Designing a nanobody against the ribosome maturation factor RimM

A binder at this site on bacterial RimM faces a surface of mixed chemistry. Strands and their adjoining loops set aromatic and aliphatic side chains beside acidic groups and glutamines. Covering the nonpolar groups releases water and is generally favorable, but any polar group buried along the way needs a new partner. The problem is to meet both demands with one nanobody.

Target sequence: MADKSGQRLVVLGRISGLHGVQGWVKIFSHTDPREGIVKYTPWLIRRDGKWEGIKVVSGRRHGKTVVAKIEGVNDRNQAAELLECDIAVERSQLPPSSQDDYYWTDLENLSVQTVDGELLGRIDYLFETGSNDVMVVQGERQRLIPFIEPDVVKQVDLENGLMVVDWDPEF

Starting nanobody: QVQLVESGGGLVQAGGSLRLSCAASGITYSLDVMAWYRQDPGKQRALVARITIGGITHYDDSVKGRFTISRDNAKNTVHLQMNSLKPEDTAVYYCNAPDVENLLAYWGQGTQVTVSS

Structure prediction before any mutation:
């Protein structure tokens, strides 16, 4: 499966070793310059099939590698639990891409109605999943509507503040 | 069965601070987003702050710089540190989390925050 994190997560490196006895780790970084990976905090690491956030307290270039101090990781045994974990960040932490037709901020507060004209509410925000982005639509109740064009999202009218979806209002 | 349980509300004077907490139980995976909403008297619930599993935060403009949201992914807990409180922050605050696996949205029972002048 190409990148189970989907295109909203970007793998930037991997925890490749231990450094010292106080819990520092060595990082194999894909960024240029290599120490730039430290700027994209918090990191997401993959453990047991789930992405977990970790906070980088400090980091620097060390010879040909990067070393980092992770909050709450204070000895070699704790650091060893992180070995070989991929490091990813949310795409939103990186420079904008021209691949998306809409910025999420453009979609927030749009009025959402069904193809039959039933008002569902307004978009509070969007978030990433492993597959599709999901719109959180707040009306009489909170609905989770996948942002899938053209199957679900039929029209986006930014000028009139409207989105039309093919969605069962009972769902 | 999933429950969100809030705590930490109460009465505080303007300029004071409160820390709200919320714990999710009955779920074995980390929730993608955890959020705080509030309902002002006479108004609809409005998003105050949210935080992703990766720690990316967003705040309503009216609270930016005064409120800080944080979470513990392993425990599925979320907190809202509210500083420099104003009378207009008076509301019922609700913990919220969408669950895409079950296509459900979870809400806490709400906790009252009252800020006196």

All structures and binding outcomes here come from computation, and none has been measured. Residues are numbered sequentially along each chain, not by an antibody convention, and every change is made in the binder.

In the starting model, the binder's Asp32 and Val33 (CDR1), Leu47 (framework), Arg50 (CDR2), and Pro98 and Val100 (CDR3) gather around the target's Tyr125 and Phe127. Framework Tyr37 hydrogen bonds to the target's Asp124 and Gln142.

Step 1. Ala105 to Phe, in CDR3, gives better predicted binding than the starting design. Alanine meets only the target's Gln142, whereas the ring also reaches Val136, Arg143 and Leu144. The pose shifts, and the binder loses the hydrogen bond from Tyr37 to the target's Asp124, along with the contacts of Leu47 with Tyr125 and Trp107 with Gln142. The added nonpolar burial presumably outweighs these losses, and the change is kept.

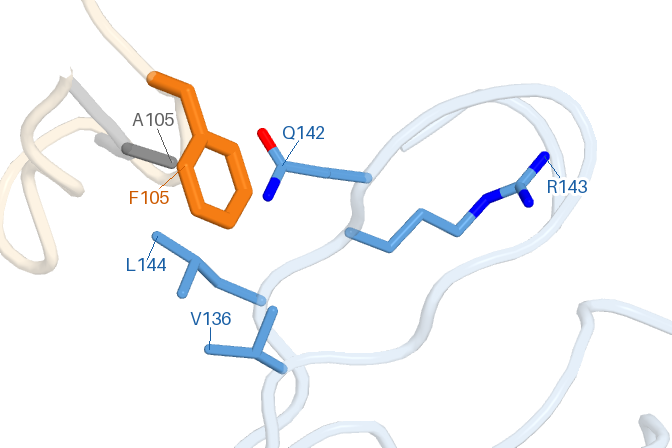
Ala105 to Phe beside the target's Val136, Gln142, Arg143 and Leu144, with the old side chain in gray, the new in orange and target residues in blue. The close-ups each come from a single predicted structure, whose polar contacts are dashed; only those that persist from model to model count as bonds in the text.

Step 2. The Asn96 to Tyr mutant, also in CDR3, looks like a setback for predicted binding. Asparagine only grazes the target's Gln142 in this pose, while tyrosine rests against it and hydrogen bonds to both Gln142 and Tyr125. These gains do not explain the result, though the ring may be awkward to accommodate at the base of the loop. Asn96 stays.

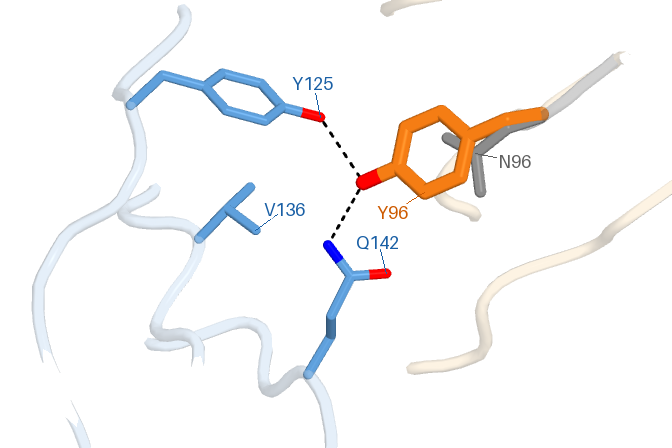
Asn96 to Tyr near the target's Tyr125, Val136 and Gln142, with the old binder laid onto the new pose.

Step 3. Making Ile56 to Ser in CDR2 together with Leu104 to Asp and Phe105 to Pro in CDR3 seems to help predicted binding. Position 56 has no lasting target contact in either form, and position 104 just brushes the target's Leu144. Proline gives up the ring's wider reach and touches only Gln142. As the pose shifts, the binder's Val100 leaves the target's Val134, but Tyr37 regains its hydrogen bond to Asp124 and lies against Asp124 and Gln138. Better seating of the framework may account for the gain, although this step cannot apportion credit among the changes. All three are carried forward.

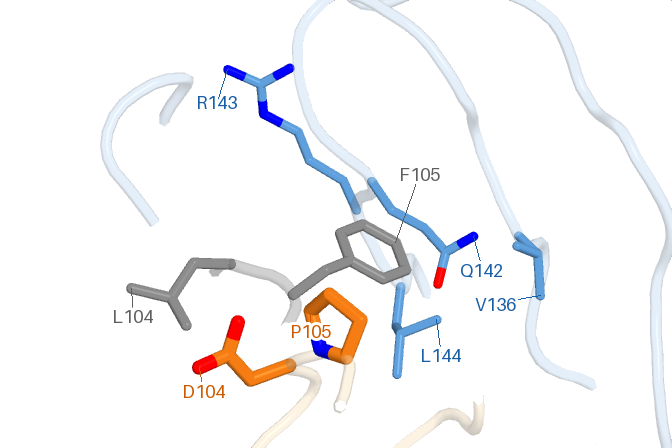
Phe105 to Pro and Leu104 to Asp, with the target's Val136, Gln142, Arg143 and Leu144.

Step 4. Predicted binding after His58 to Lys, in CDR2, is better than that of the best design so far. Histidine hardly reaches the target's Glu108. Lysine lies along it, forms a salt bridge with it, and hydrogen bonds to the backbone of the target's Asp124. A long, flexible side chain ending in a positive charge appears well matched to this acidic patch, and Lys58 is adopted.

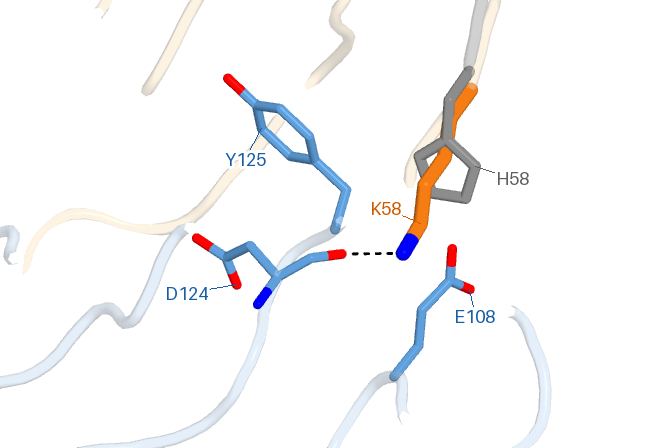
His58 to Lys with the target's Glu108, Asp124 and Tyr125.

Step 5. The Tyr29 to Gly mutant, in CDR1, looks about even with the best design so far in predicted binding. Neither residue makes a persistent contact with the target, which probably explains why a whole ring can be removed with so little effect. With nothing gained, Tyr29 is retained.

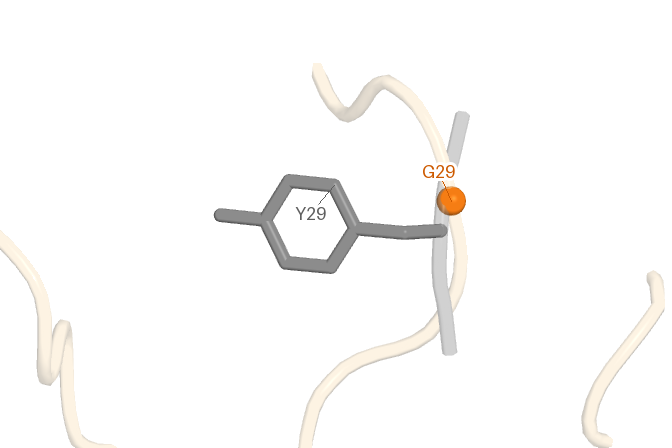
Tyr29 to Gly, with no target residue close enough to be drawn.

Step 6. Leu103 to Ile, in CDR3, is predicted to hurt binding severely. Leucine nestles against the target's Leu144, Trp167 and Phe171, while its isomer keeps no stable contact at all. The binder also loses the contact of Gln44 with the target's Glu140 and the backbone hydrogen bond made by Lys58. Isoleucine branches closer to the main chain, so the likely fault is one of shape, since the two are similarly hydrophobic. Leu103 stays.

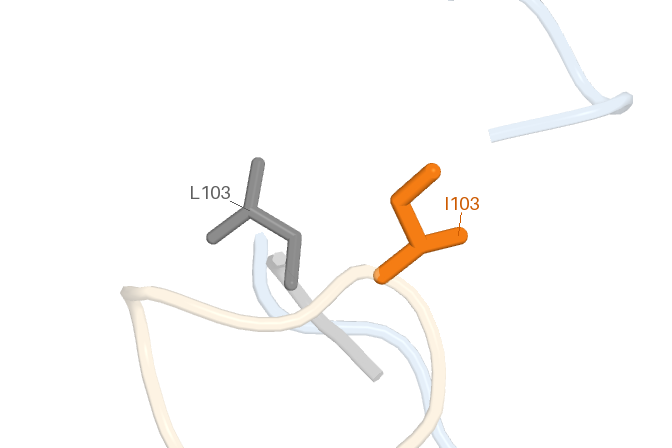
Leu103 to Ile, with the old binder laid onto the new pose and no target residue near enough to be drawn.

Step 7. With Asp104 to Arg, in CDR3, computed binding falls below that of the best design so far. Both side chains merely skim the target's Leu144, but the neighboring Leu103 of the binder now loses the target's Phe171. The longer, oppositely charged residue may act indirectly by disturbing the loop. The change is dropped.

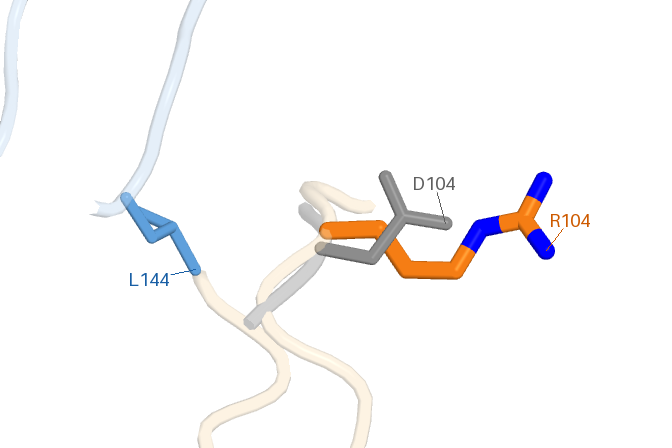
Asp104 to Arg near the target's Leu144.

Step 8. The Pro98 to Ala mutant, in CDR3, looks like a large loss in predicted binding. Alanine still touches the target's Phe127 and Leu144, as proline does. Elsewhere, the binder's Lys58 gains contact with the target's Tyr125, but Gln44 parts from Gly139 and Glu140, and Leu47 from Asp124. Proline's ring restrains the backbone and offers more nonpolar surface than a methyl group, and either property could help seat the binder. Pro98 is retained.

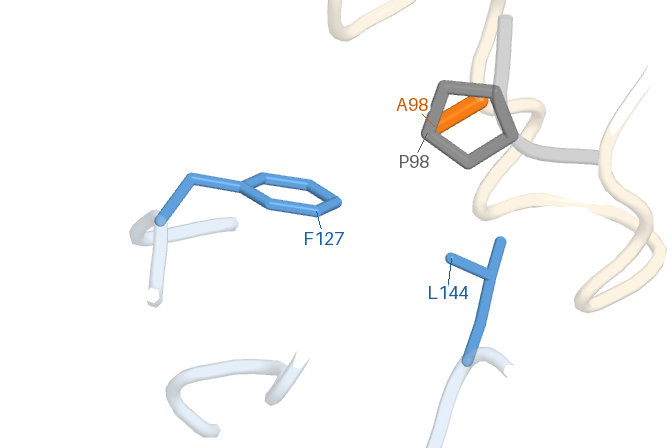
Pro98 to Ala with the target's Phe127 and Leu144, the old binder laid onto the new pose.

Step 9. Combining Lys58 to Gln in CDR2 with Asn96 to Leu and Asp104 to Thr in CDR3 seems to hurt predicted binding badly. The variant cannot be placed reliably on the target, so its contacts are unknown. Glutamine lacks the charge for the salt bridge to the target's Glu108, and leucine cannot reproduce the hydrogen bond that Asn96 now makes to Gln142. Asp104 has only a marginal contact to lose. No single change can be blamed, and none is kept.

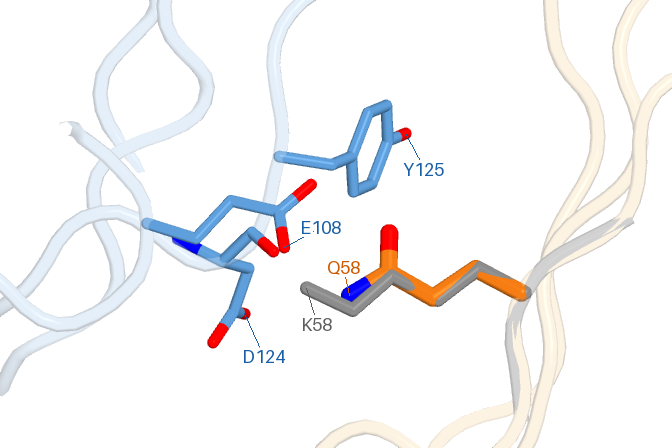
Lys58 to Gln near the target's Glu108, Asp124 and Tyr125, with the variant laid onto the earlier design's pose.

Step 10. Binding after Leu103 to Met is predicted to be worse than that of the best design so far. The pose shifts, and methionine keeps the target's Leu144 but trades Trp167 and Phe171 for Val134 and Pro146. Both this flexible chain and the isoleucine of step 6 lose the aromatic partners, which suggests that leucine's fit against them matters. Leu103 again stays.

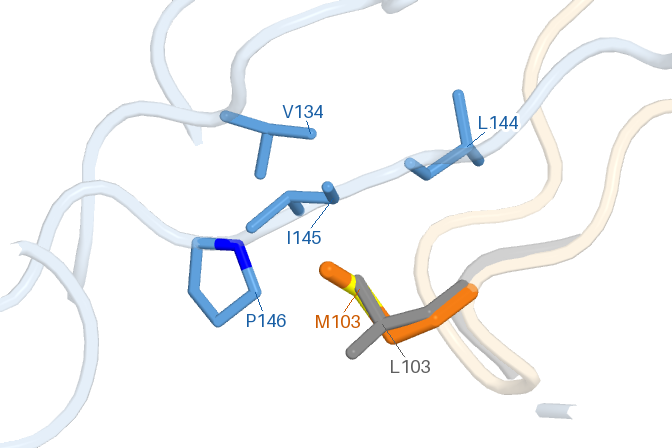
Leu103 to Met among the target's Val134, Leu144, Ile145 and Pro146, with the old binder laid onto the new pose.

Step 11. The mutant carrying Asp32 to Arg in CDR1, with Asn102 to Phe and Pro105 to Leu in CDR3, looks far weaker in predicted binding. Beforehand, Asp32 sits against the target's Phe127, Asn102 lightly touches Phe171, and Pro105 meets Gln142. Afterward, no trustworthy pose emerges. Each replacement is larger and one reverses a charge, so crowding or electrostatics could be responsible, but the effects cannot be separated. All three are discarded.

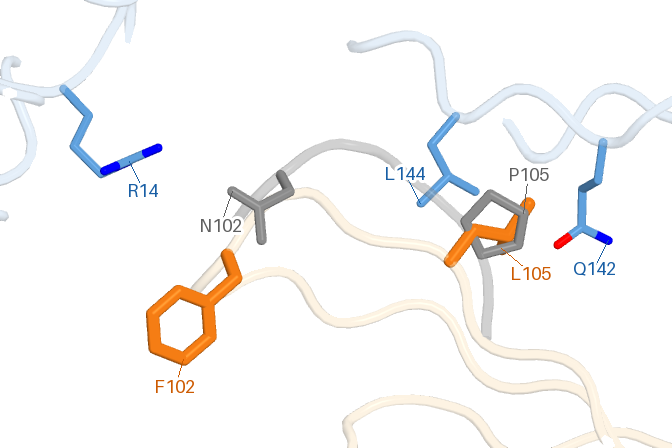
Pro105 to Leu and Asn102 to Phe with the target's Arg14, Gln142 and Leu144, the variant laid onto the earlier design's pose.

Step 12. Asp99 to Ile, in CDR3, seems to weaken predicted binding. Either residue makes only glancing contact with the target's Leu144, so the contacts offer no explanation. A hydrophobic side chain generally gains little where it finds no surface to bury against. Asp99 is retained.

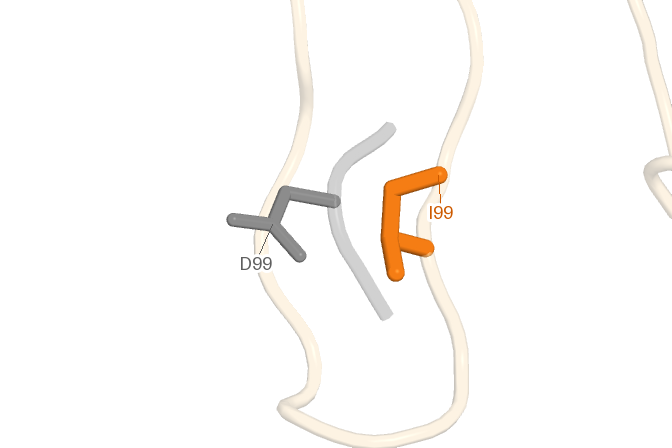
Asp99 to Ile, with no target residue within drawing range.

Step 13. Predicted binding after Pro105 to Phe is far worse than that of the best design so far. As in step 1, the ring extends beyond the target's Gln142 to Val136, Arg143 and Leu144, and the pose shifts. The binder's Tyr37 loses its hydrogen bond to the target's Asp124 and its close fit with Asp124 and Gln138. Phenylalanine thus beats alanine in the starting design but loses to proline in this one. Proline plausibly braces the loop as alanine cannot, without displacing Tyr37 as the ring does. Pro105 stays.

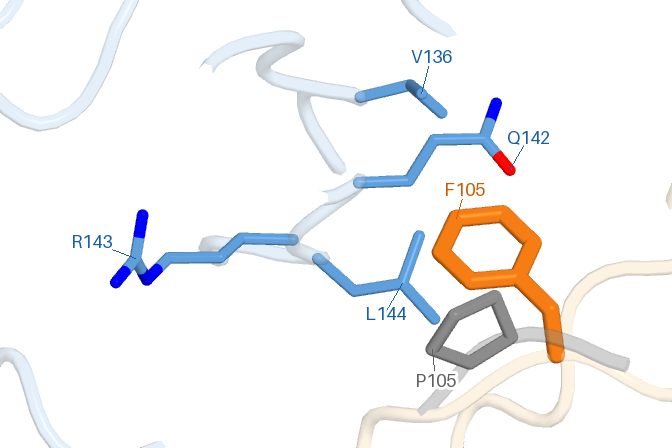
Pro105 to Phe beside the target's Val136, Gln142, Arg143 and Leu144.

Step 14. The Pro98 to Phe mutant looks like a major setback for predicted binding. Proline lies against the target's Phe127 and Leu144, whereas the variant yields no dependable pose. Since the smaller alanine also fares poorly, the position appears to need proline's particular size or its backbone restraint. The change is dropped.

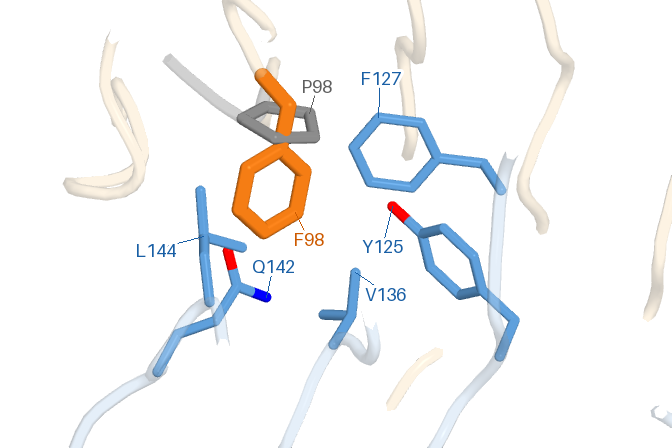
Pro98 to Phe among the target's Tyr125, Phe127, Val136, Gln142 and Leu144, with the variant laid onto the earlier design's pose.

Step 15. Val100 to Ile, in CDR3, seems neutral for predicted binding. Both side chains rest on the target's Phe127 and Thr129. Isoleucine preserves valine's branching, and its extra carbon apparently fits without finding a new partner. Val100 is retained.

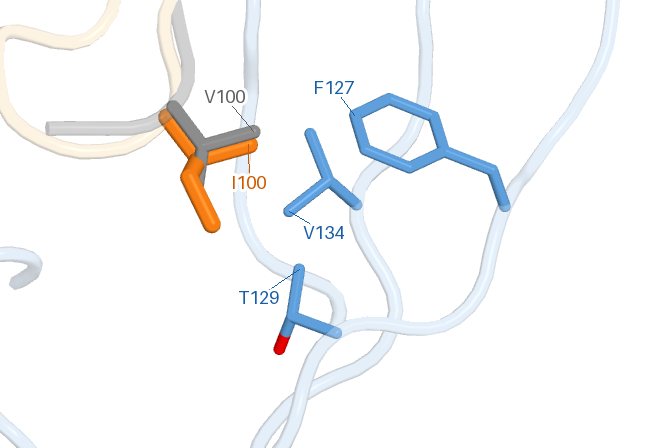
Val100 to Ile with the target's Phe127, Thr129 and Val134.

Step 16. With Glu101 to Tyr, in CDR3, modelled binding is much worse than that of the best design so far. Glutamate has no regular target contact. Tyrosine reaches the target's Arg46, while the binder's Leu103 loses Phe171. The new contact may draw the loop out of a more useful arrangement, and Glu101 stays.

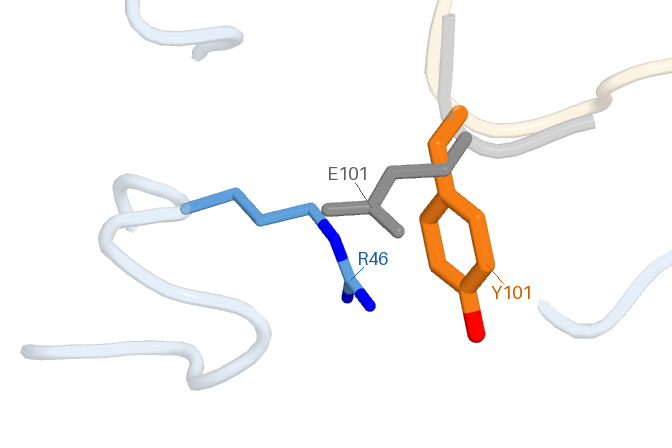
Glu101 to Tyr beside the target's Arg46, with the old binder laid onto the new pose.

The best design overall is the one reached in step 4, which differs from the start by Ile56 to Ser, His58 to Lys, Leu104 to Asp and Ala105 to Pro. Its predicted binding is far better than that of the start, and its modelled interface carries moderate confidence.

Final nanobody: QVQLVESGGGLVQAGGSLRLSCAASGITYSLDVMAWYRQDPGKQRALVARITIGGSTKYDDSVKGRFTISRDNAKNTVHLQMNSLKPEDTAVYYCNAPDVENLDPYWGQGTQVTVSS

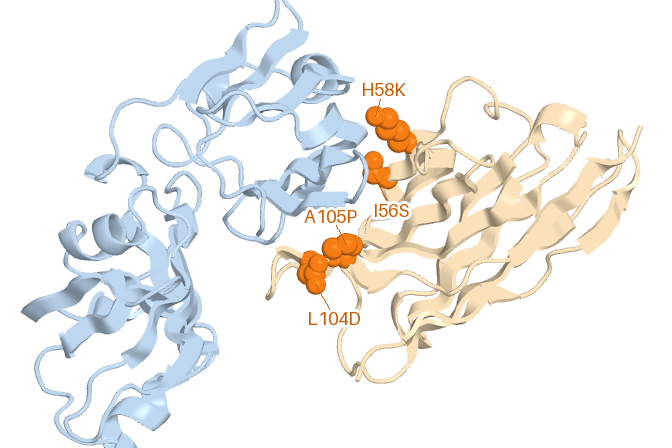
The whole final complex, with the target in pale blue, the binder in pale orange and the side chains that differ from the start as orange spheres.

Against this target, the predictions favor a closely fitted CDR3 supported by polar anchors. In the loop, they favor proline at 98 against the target's Phe127 and Leu144, valine or isoleucine at 100 against Phe127 and Thr129, and leucine at 103 against Leu144, Trp167 and Phe171. Beside the target's Gln142, they prefer proline to phenylalanine at 105 and asparagine to tyrosine at 96. Outside the loop, they favor a positively charged lysine at 58 for the target's Glu108, and a pose in which Tyr37 hydrogen bonds to Asp124 and Gln142. The binder's Asp32, Val33, Gln44, Leu47, Arg50 and Trp107 complete the interface, though none is tested alone.

The predictions disfavor reshaping positions 98 and 103, and replacing the acidic residues at 99, 101 and 104 with the bulkier side chains tried, even though those positions have little contact with the target. Added contacts are no guarantee of a predicted gain, especially when they come at the expense of those made by the binder's Tyr37 or Leu103.